Designing a Helical Minibinder for HypA

HypA is a hydrogenase maturation factor, a protein that helps deliver nickel to hydrogenases. The target here comes from Thermoplasmata, and its sequence may represent one domain of the protein. The binding site is largely helical, with nonpolar side chains in the middle and charged ones along the edges.

Target sequence: MHEFSVMSQIIDGLIEESKKWNAVKVEEVFLDLGDFTMLGEEQLKFSYEILSKDTILQGSTLTINHVKGTIECDCGFKGEMSPSEDSPHRIVPILECPKCRGPARIVNGRECTIKNLRLVVPDV

Starting binder, 92 residues: NDEFMDVLEALMRFIFKGKGGKRYRVFLNELARLLKDPETRERFRERFRELLEKYFGKPVDEGDIDELLKNPDNKDNFARVLRDLFREFFLQ

Computed backbone of the complex, before any changes:
Amino acid sequence: MHEFSVMSQIIDGLIEESKKWNAVKVEEVFLDLGDFTMLGEEQLKFSYEILSKDTILQGSTLTINHVKGTIECDCGFKGEMSPSEDSPHRIVPILECPKCRGPARIVNGRECTIKNLRLVVPDV
Amino acid sequence: NDEFMDVLEALMRFIFKGKGGKRYRVFLNELARLLKDPETRERFRERFRELLEKYFGKPVDEGDIDELLKNPDNKDNFARVLRDLFREFFLQ
Repeated sequence: MHEFSVMSQIIDGLIEESKKWNAVKVEEVFLDLGDFTMLGEEQLKFSYEILSKDTILQGSTLTINHVKGTIECDCGFKGEMSPSEDSPHRIVPILECPKCRGPARIVNGRECTIKNLRLVVPDV
Repeated sequence: NDEFMDVLEALMRFIFKGKGGKRYRVFLNELARLLKDPETRERFRERFRELLEKYFGKPVDEGDIDELLKNPDNKDNFARVLRDLFREFFLQ
């Protein structure tokens, strides 16, 4: 239940942020999800639906933005790399540079963060 | 042969609206591992029954769940049941 636990923590943060603004409704939540997180998008959406019940998030839309995985290597290679769709969830793959087969570093694709939050707040 | 796991699968399929079969299968596999322990299974099954009664306002037999899953208006109540079960058994 890794995605369930991750979403539970995200939802706790969303509720706290909504309280800071005295929000009366949450309309949309925008989540950046990187290729190298190995998190299942549909499992995150399932978790959001059941965890949002009876909270200020109920009835809101979760939009997941895909962040392309990119790597670089000391050999000078820089480029996009995607984990296999068949890779096990929760396991960060060992990344080898496609040019020199040395160790690669992740530049982008580790994101699992709230990009934006659309709230309805009281006027006056 | 596991009638309780069949009920849990039907409920999760209902919440996923019949899509993403590999994805709810991952959750079912994790539940199956958890419920290998007979004491944990009995506790989980008792909590399931209690939460069904809590959210539906009356006792719900496991045999009646298939009929309840035909009504989309029951989706919120089943989602609340799963939420509370998963919080209790997976989030500690």

All structures and binding outcomes below come from computation, and none has been measured.

The nonpolar part of the site comprises the target's M1, F4, F46, I50 and L51, bordered by E42, Q43, E49, K53 and D54. The binder approaches it with helices 1, 2 and 5. Each step makes one mutation in the running best, initially the starting binder, and is judged against it.

The first step is A79Y, in binder helix 5, where the alanine rests against the target's K53. Predicted binding is about unchanged, and the mutation is set aside. The tyrosine reaches target residues E49, I50 and K53 and hydrogen-bonds to E49. However, the binder loses salt bridges from K75 to the target's E49 and from E30 to the target's R90, so the gains and losses may cancel.

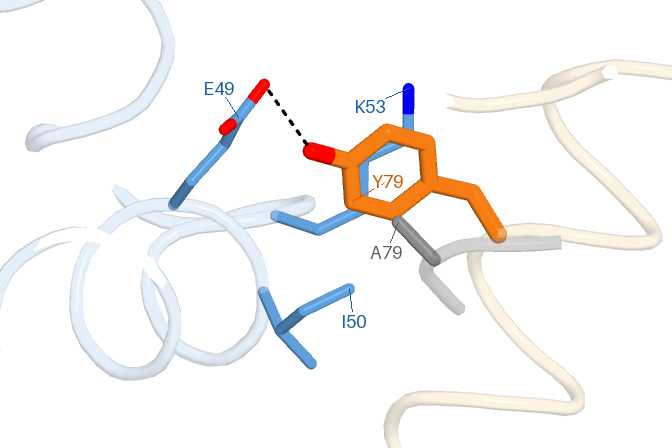
A79Y beside target residues E49, I50 and K53, with the old side chain in gray, the new one in orange and the target's residues in blue. Here and below, any dashes link polar atoms that lie close in one sampled model; the text counts only contacts that most of the models share.

Next comes F27M, in helix 2, replacing a phenylalanine that lies against the target's M1, Q43 and F46. This is predicted to boost binding, and the variant becomes the running best. Methionine touches the same residues, so the contacts alone do not explain the gain. Its slender, flexible chain may fit among them more easily than a rigid ring.

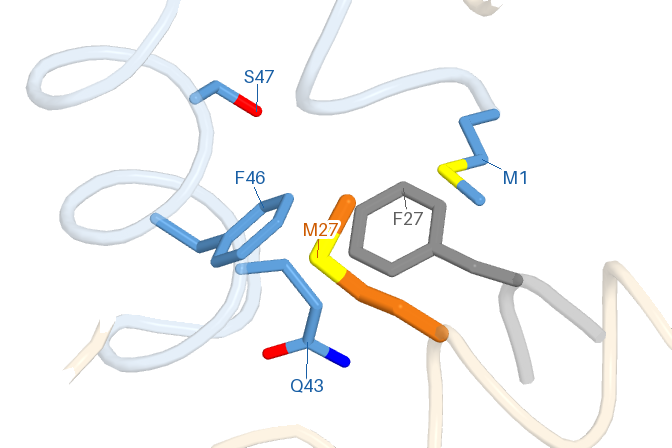
F27M with target residues M1, Q43, F46 and S47.

In helix 5, L82F changes a leucine that meets the target's I50. The mutation is predicted to diminish binding and is dropped. The variant has no reliable modelled position on the target, so its contacts cannot be read. One possibility is that the ring needs more room than this spot offers.

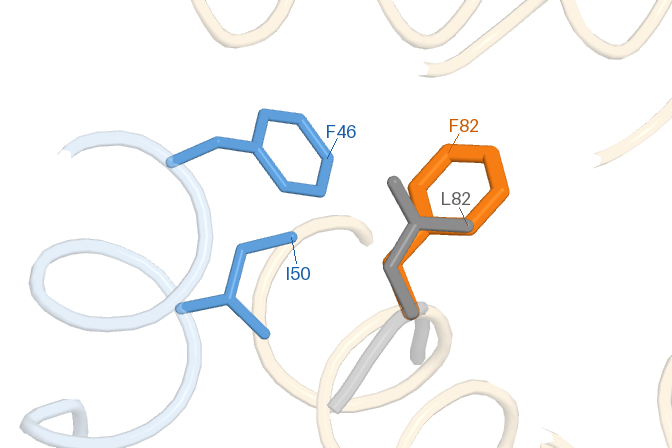
L82F with target residues F46 and I50.

M27L exchanges the methionine that touches the target's M1, Q43 and F46 for leucine. The change is predicted to diminish binding sharply, and methionine stays. No dependable binding arrangement emerges. Phenylalanine, methionine and leucine are all hydrophobic, so shape is the likelier issue: leucine may lack the reach of the other two, or its forked end may sit awkwardly.

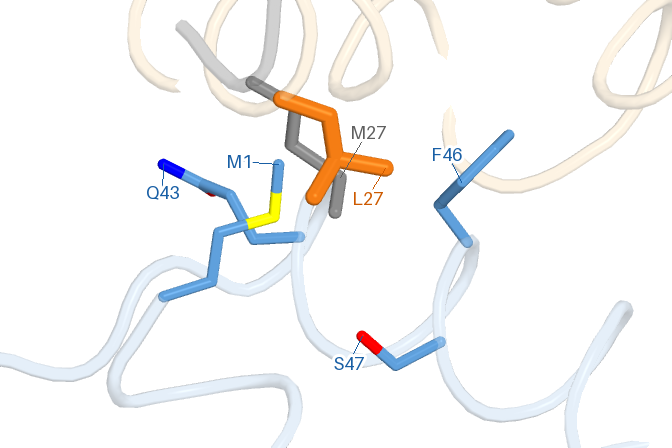
M27L, laid onto the earlier design's pose, with target residues M1, Q43, F46 and S47.

Further along helix 2, L31F replaces a leucine that only grazes the target's M1. It is predicted to diminish binding greatly and is discarded. The complex cannot be modelled with confidence. Since the leucine hardly meets the target, its main role may lie in the binder's own packing, which a ring could disturb.

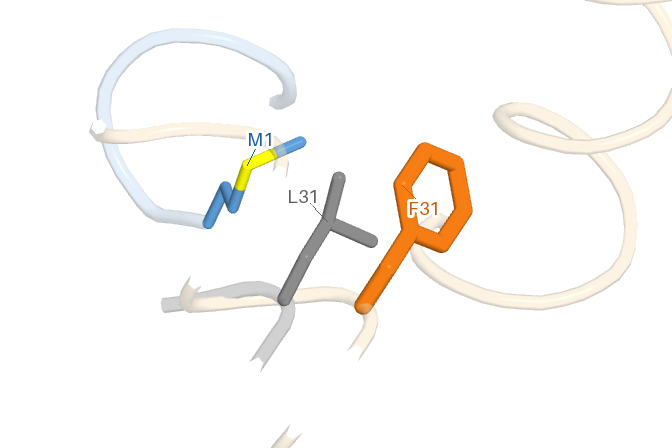
L31F with target residue M1.

The next step, F86W, concerns a helix 5 phenylalanine nestled among the target's M1, F4, F46 and I50. Tryptophan is predicted to diminish binding severely, so the running best stands. The variant finds no convincing placement on the target. A plausible inference is that the double ring is too large for a space enclosed by these side chains.

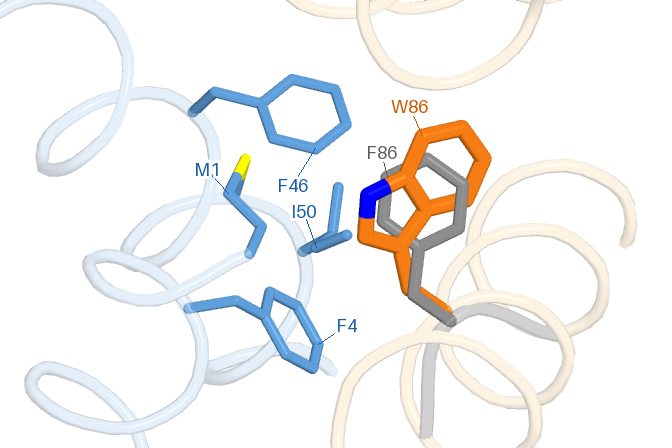
F86W with target residues M1, F4, F46 and I50.

R83H, also in helix 5, replaces an arginine with several roles. It lies along the target's I50 and L51, hydrogen-bonds to the backbone of K53 and forms a salt bridge with D54. The mutation is predicted to diminish binding by a wide margin and is not kept. How the variant would dock is uncertain. Histidine is shorter and mostly uncharged at neutral pH, so it probably cannot span the nonpolar surface and also pair with the aspartate.

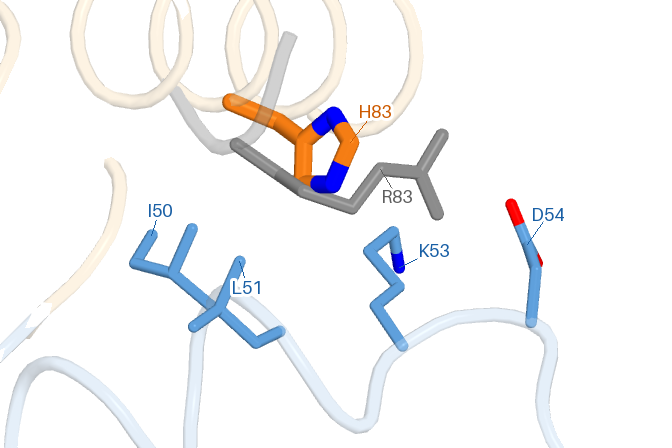
R83H with target residues I50, L51, K53 and D54.

With L31K, the helix 2 leucine that brushes the target's M1 becomes lysine. This is predicted to diminish binding, and leucine is retained. Lysine makes the same faint contact, leaving the loss unexplained at the interface. Together with L31F, the result suggests that a moderately sized nonpolar residue here helps support the binder's structure.

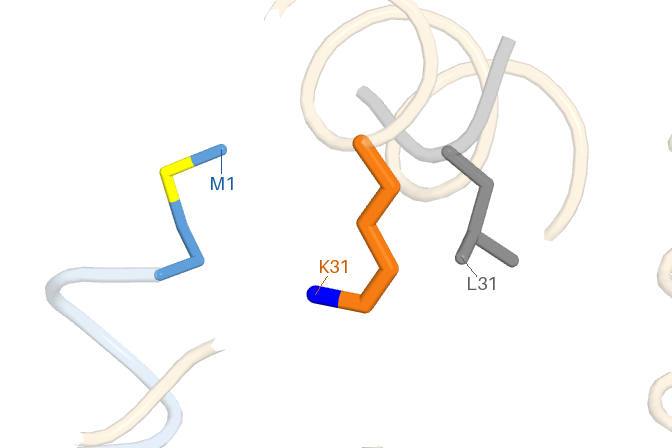
L31K with target residue M1.

F86M puts methionine in place of the ring that contacts the target's M1, F4, F46 and I50. Predicted binding stays roughly level, and the running best is unchanged. Methionine keeps F4 and F46 but gives up M1 and I50, while the binder's R23 and M27 lose some packing against the target's E42 and Q43. An aromatic ring therefore appears dispensable at position 86.

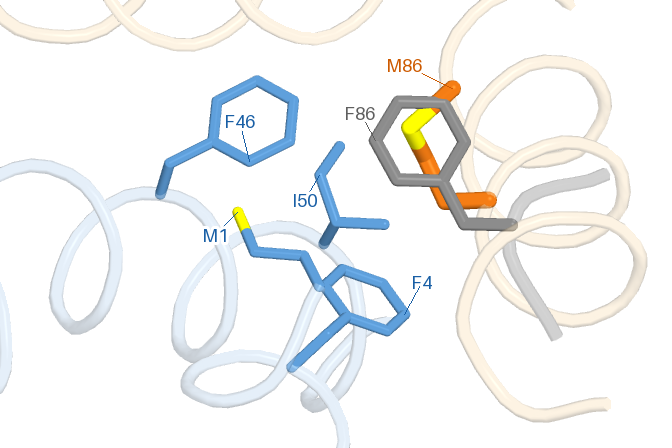
F86M with target residues M1, F4, F46 and I50.

A79D introduces a negative charge at the helix 5 alanine next to the target's K53. The mutation is predicted to diminish binding and is left behind. No trustworthy model of the complex results. Although aspartate could in principle pair with the lysine, it would also lie near the target's nonpolar I50 and acidic E49, likely poor surroundings for a short carboxylate.

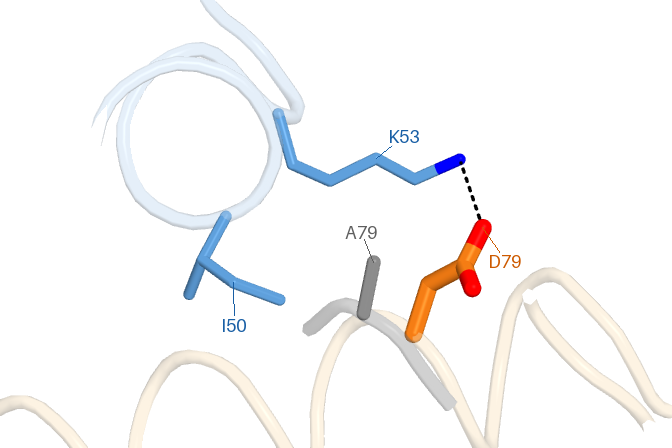
A79D with target residues I50 and K53.

At the same position, A79V replaces the alanine touching the target's K53 with valine. This is predicted to boost binding, and it joins M27 in the running best. Valine contacts both I50 and K53 of the target, and the binder's D76 now also packs against K53, although its R80 comes close to that like charge. A compact nonpolar group seems to fill the gap without the charge of aspartate or the rearrangements that accompany tyrosine.

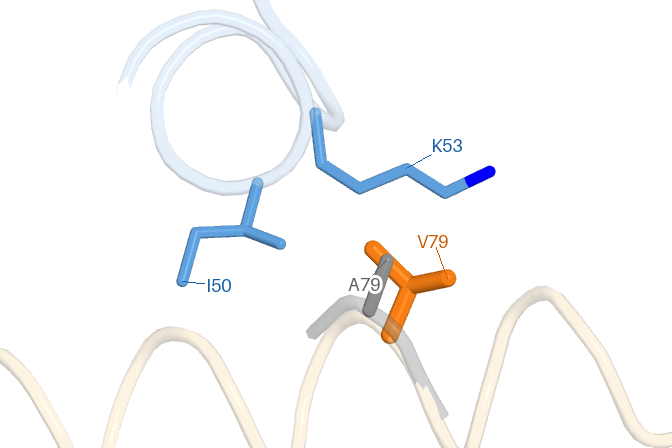
A79V with target residues I50 and K53.

In helix 1, M12A shortens a methionine that leans on the target's F46. The modelled effect on binding is negligible, and the mutation is not adopted. Alanine makes no consistent contact with the target. The binder's V26 gains contact with the target's E42 and F46, while its M27 loses M1 and its L82 loses F46. The interface apparently adjusts enough to compensate.

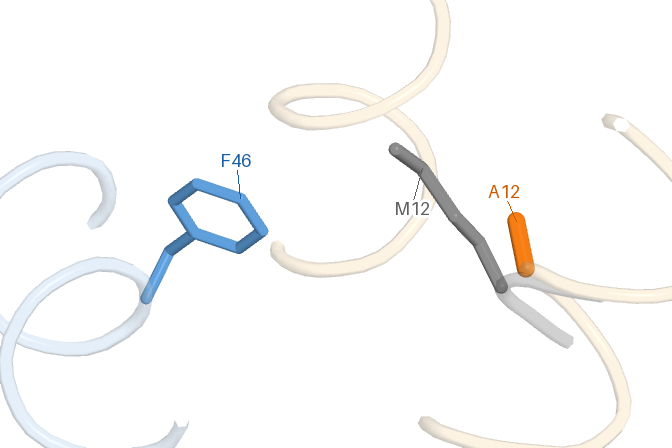
M12A with target residue F46.

Near the end of helix 5, F90M alters a phenylalanine that covers the target's M1 and F4. The substitution is predicted to diminish binding, so phenylalanine remains. The methionine forms a backbone-to-backbone hydrogen bond with the target's M1, but the ring's packing disappears, as does contact between the binder's L91 and the target's S8. The hydrogen bond seems insufficient to repay these losses.

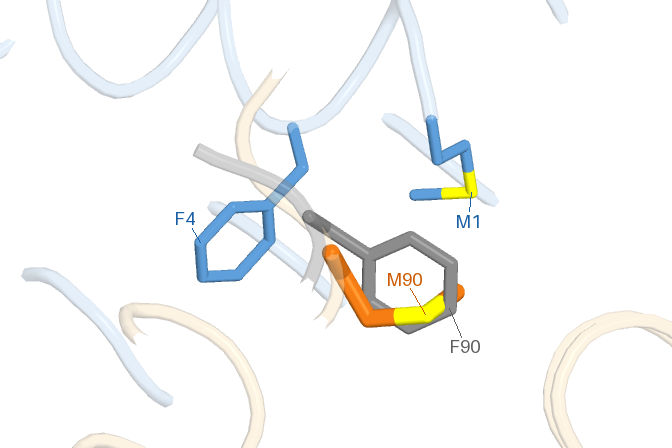
F90M with target residues M1 and F4.

In the binder's terminal loop, L91N replaces a leucine lying over the target's F4, S5 and S8. Binding is predicted to be much the same, and the running best keeps leucine. Asparagine only skims those residues, which suggests that close packing at this edge contributes little.

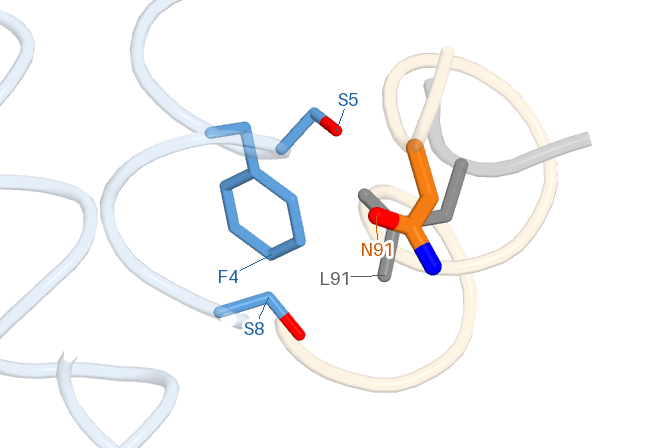
L91N with target residues F4, S5 and S8.

F86L returns to the helix 5 phenylalanine, which in the running best touches the target's F4, F46 and I50. Leucine is predicted to boost binding and is carried forward. It retains F4 and F46, and the binder's F16, Y24 and V26 gain contact with the target's I50, F46 and M1, respectively. Some helix 5 contacts, made by L82, R87 and F90, are lost. The compact leucine may let helices 1 and 2 settle against the target, an advantage the longer methionine apparently does not offer.

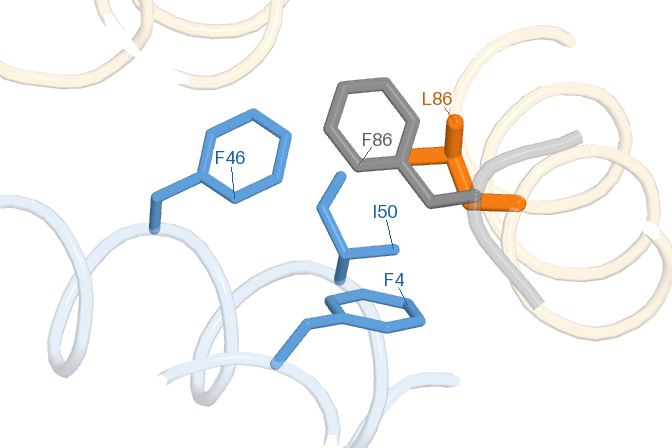
F86L with target residues F4, F46 and I50.

L86Y then swaps that leucine, seated against the target's F4 and F46, for tyrosine. This is predicted to diminish binding drastically, and leucine stays. Tyrosine touches more of the target, adding M1 and I50, but the binder's F16, Y24 and V26 lose the contacts they had just gained. Because phenylalanine is tolerated here, the hydroxyl is a likely culprit, adding length and a polar group in a tight, nonpolar space.

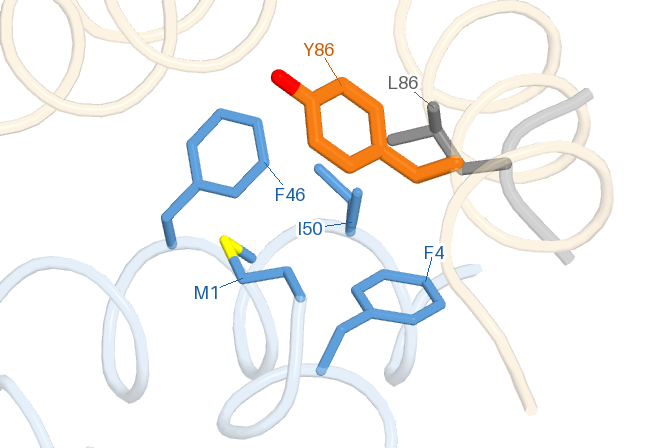
L86Y with target residues M1, F4, F46 and I50.

The best design overall carries F27M, A79V and F86L. It is predicted to bind far better than the starting binder, and its interface is modelled with confidence.

Final binder: NDEFMDVLEALMRFIFKGKGGKRYRVMLNELARLLKDPETRERFRERFRELLEKYFGKPVDEGDIDELLKNPDNKDNFVRVLRDLLREFFLQ

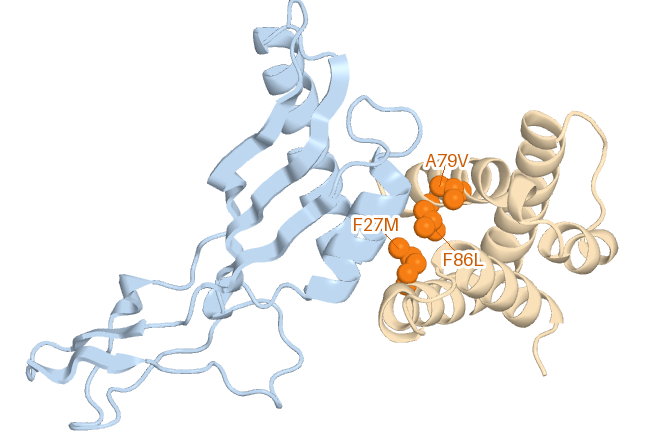
The final complex, with the target in pale blue, the binder in pale orange and the side chains that differ from the start as orange spheres.

The predictions favor a binder that covers the target's M1, F4, F46 and I50 with closely fitted nonpolar side chains. Binder position 27 does best with flexible methionine, position 86 with leucine, and position 79 with valine against the target's I50 and K53. At the charged edge, the predictions favor arginine at binder position 83, which crosses the target's I50 and L51 to reach the K53 backbone and D54. Salt bridges from the binder's R23, D76 and R80 to the target's E42, K53 and D54 accompany it, though their individual value is untested. Leucine is preferred at binder positions 31 and 82 and phenylalanine at 90, while positions 12 and 91 appear more forgiving.

The predictions disfavor tryptophan or tyrosine at binder position 86, phenylalanine at 31 or 82, charge in the form of K31 or D79, leucine at 27, histidine at 83 and methionine at 90. On this surface, they reward a side chain's fit more than its size or the number of residues it touches.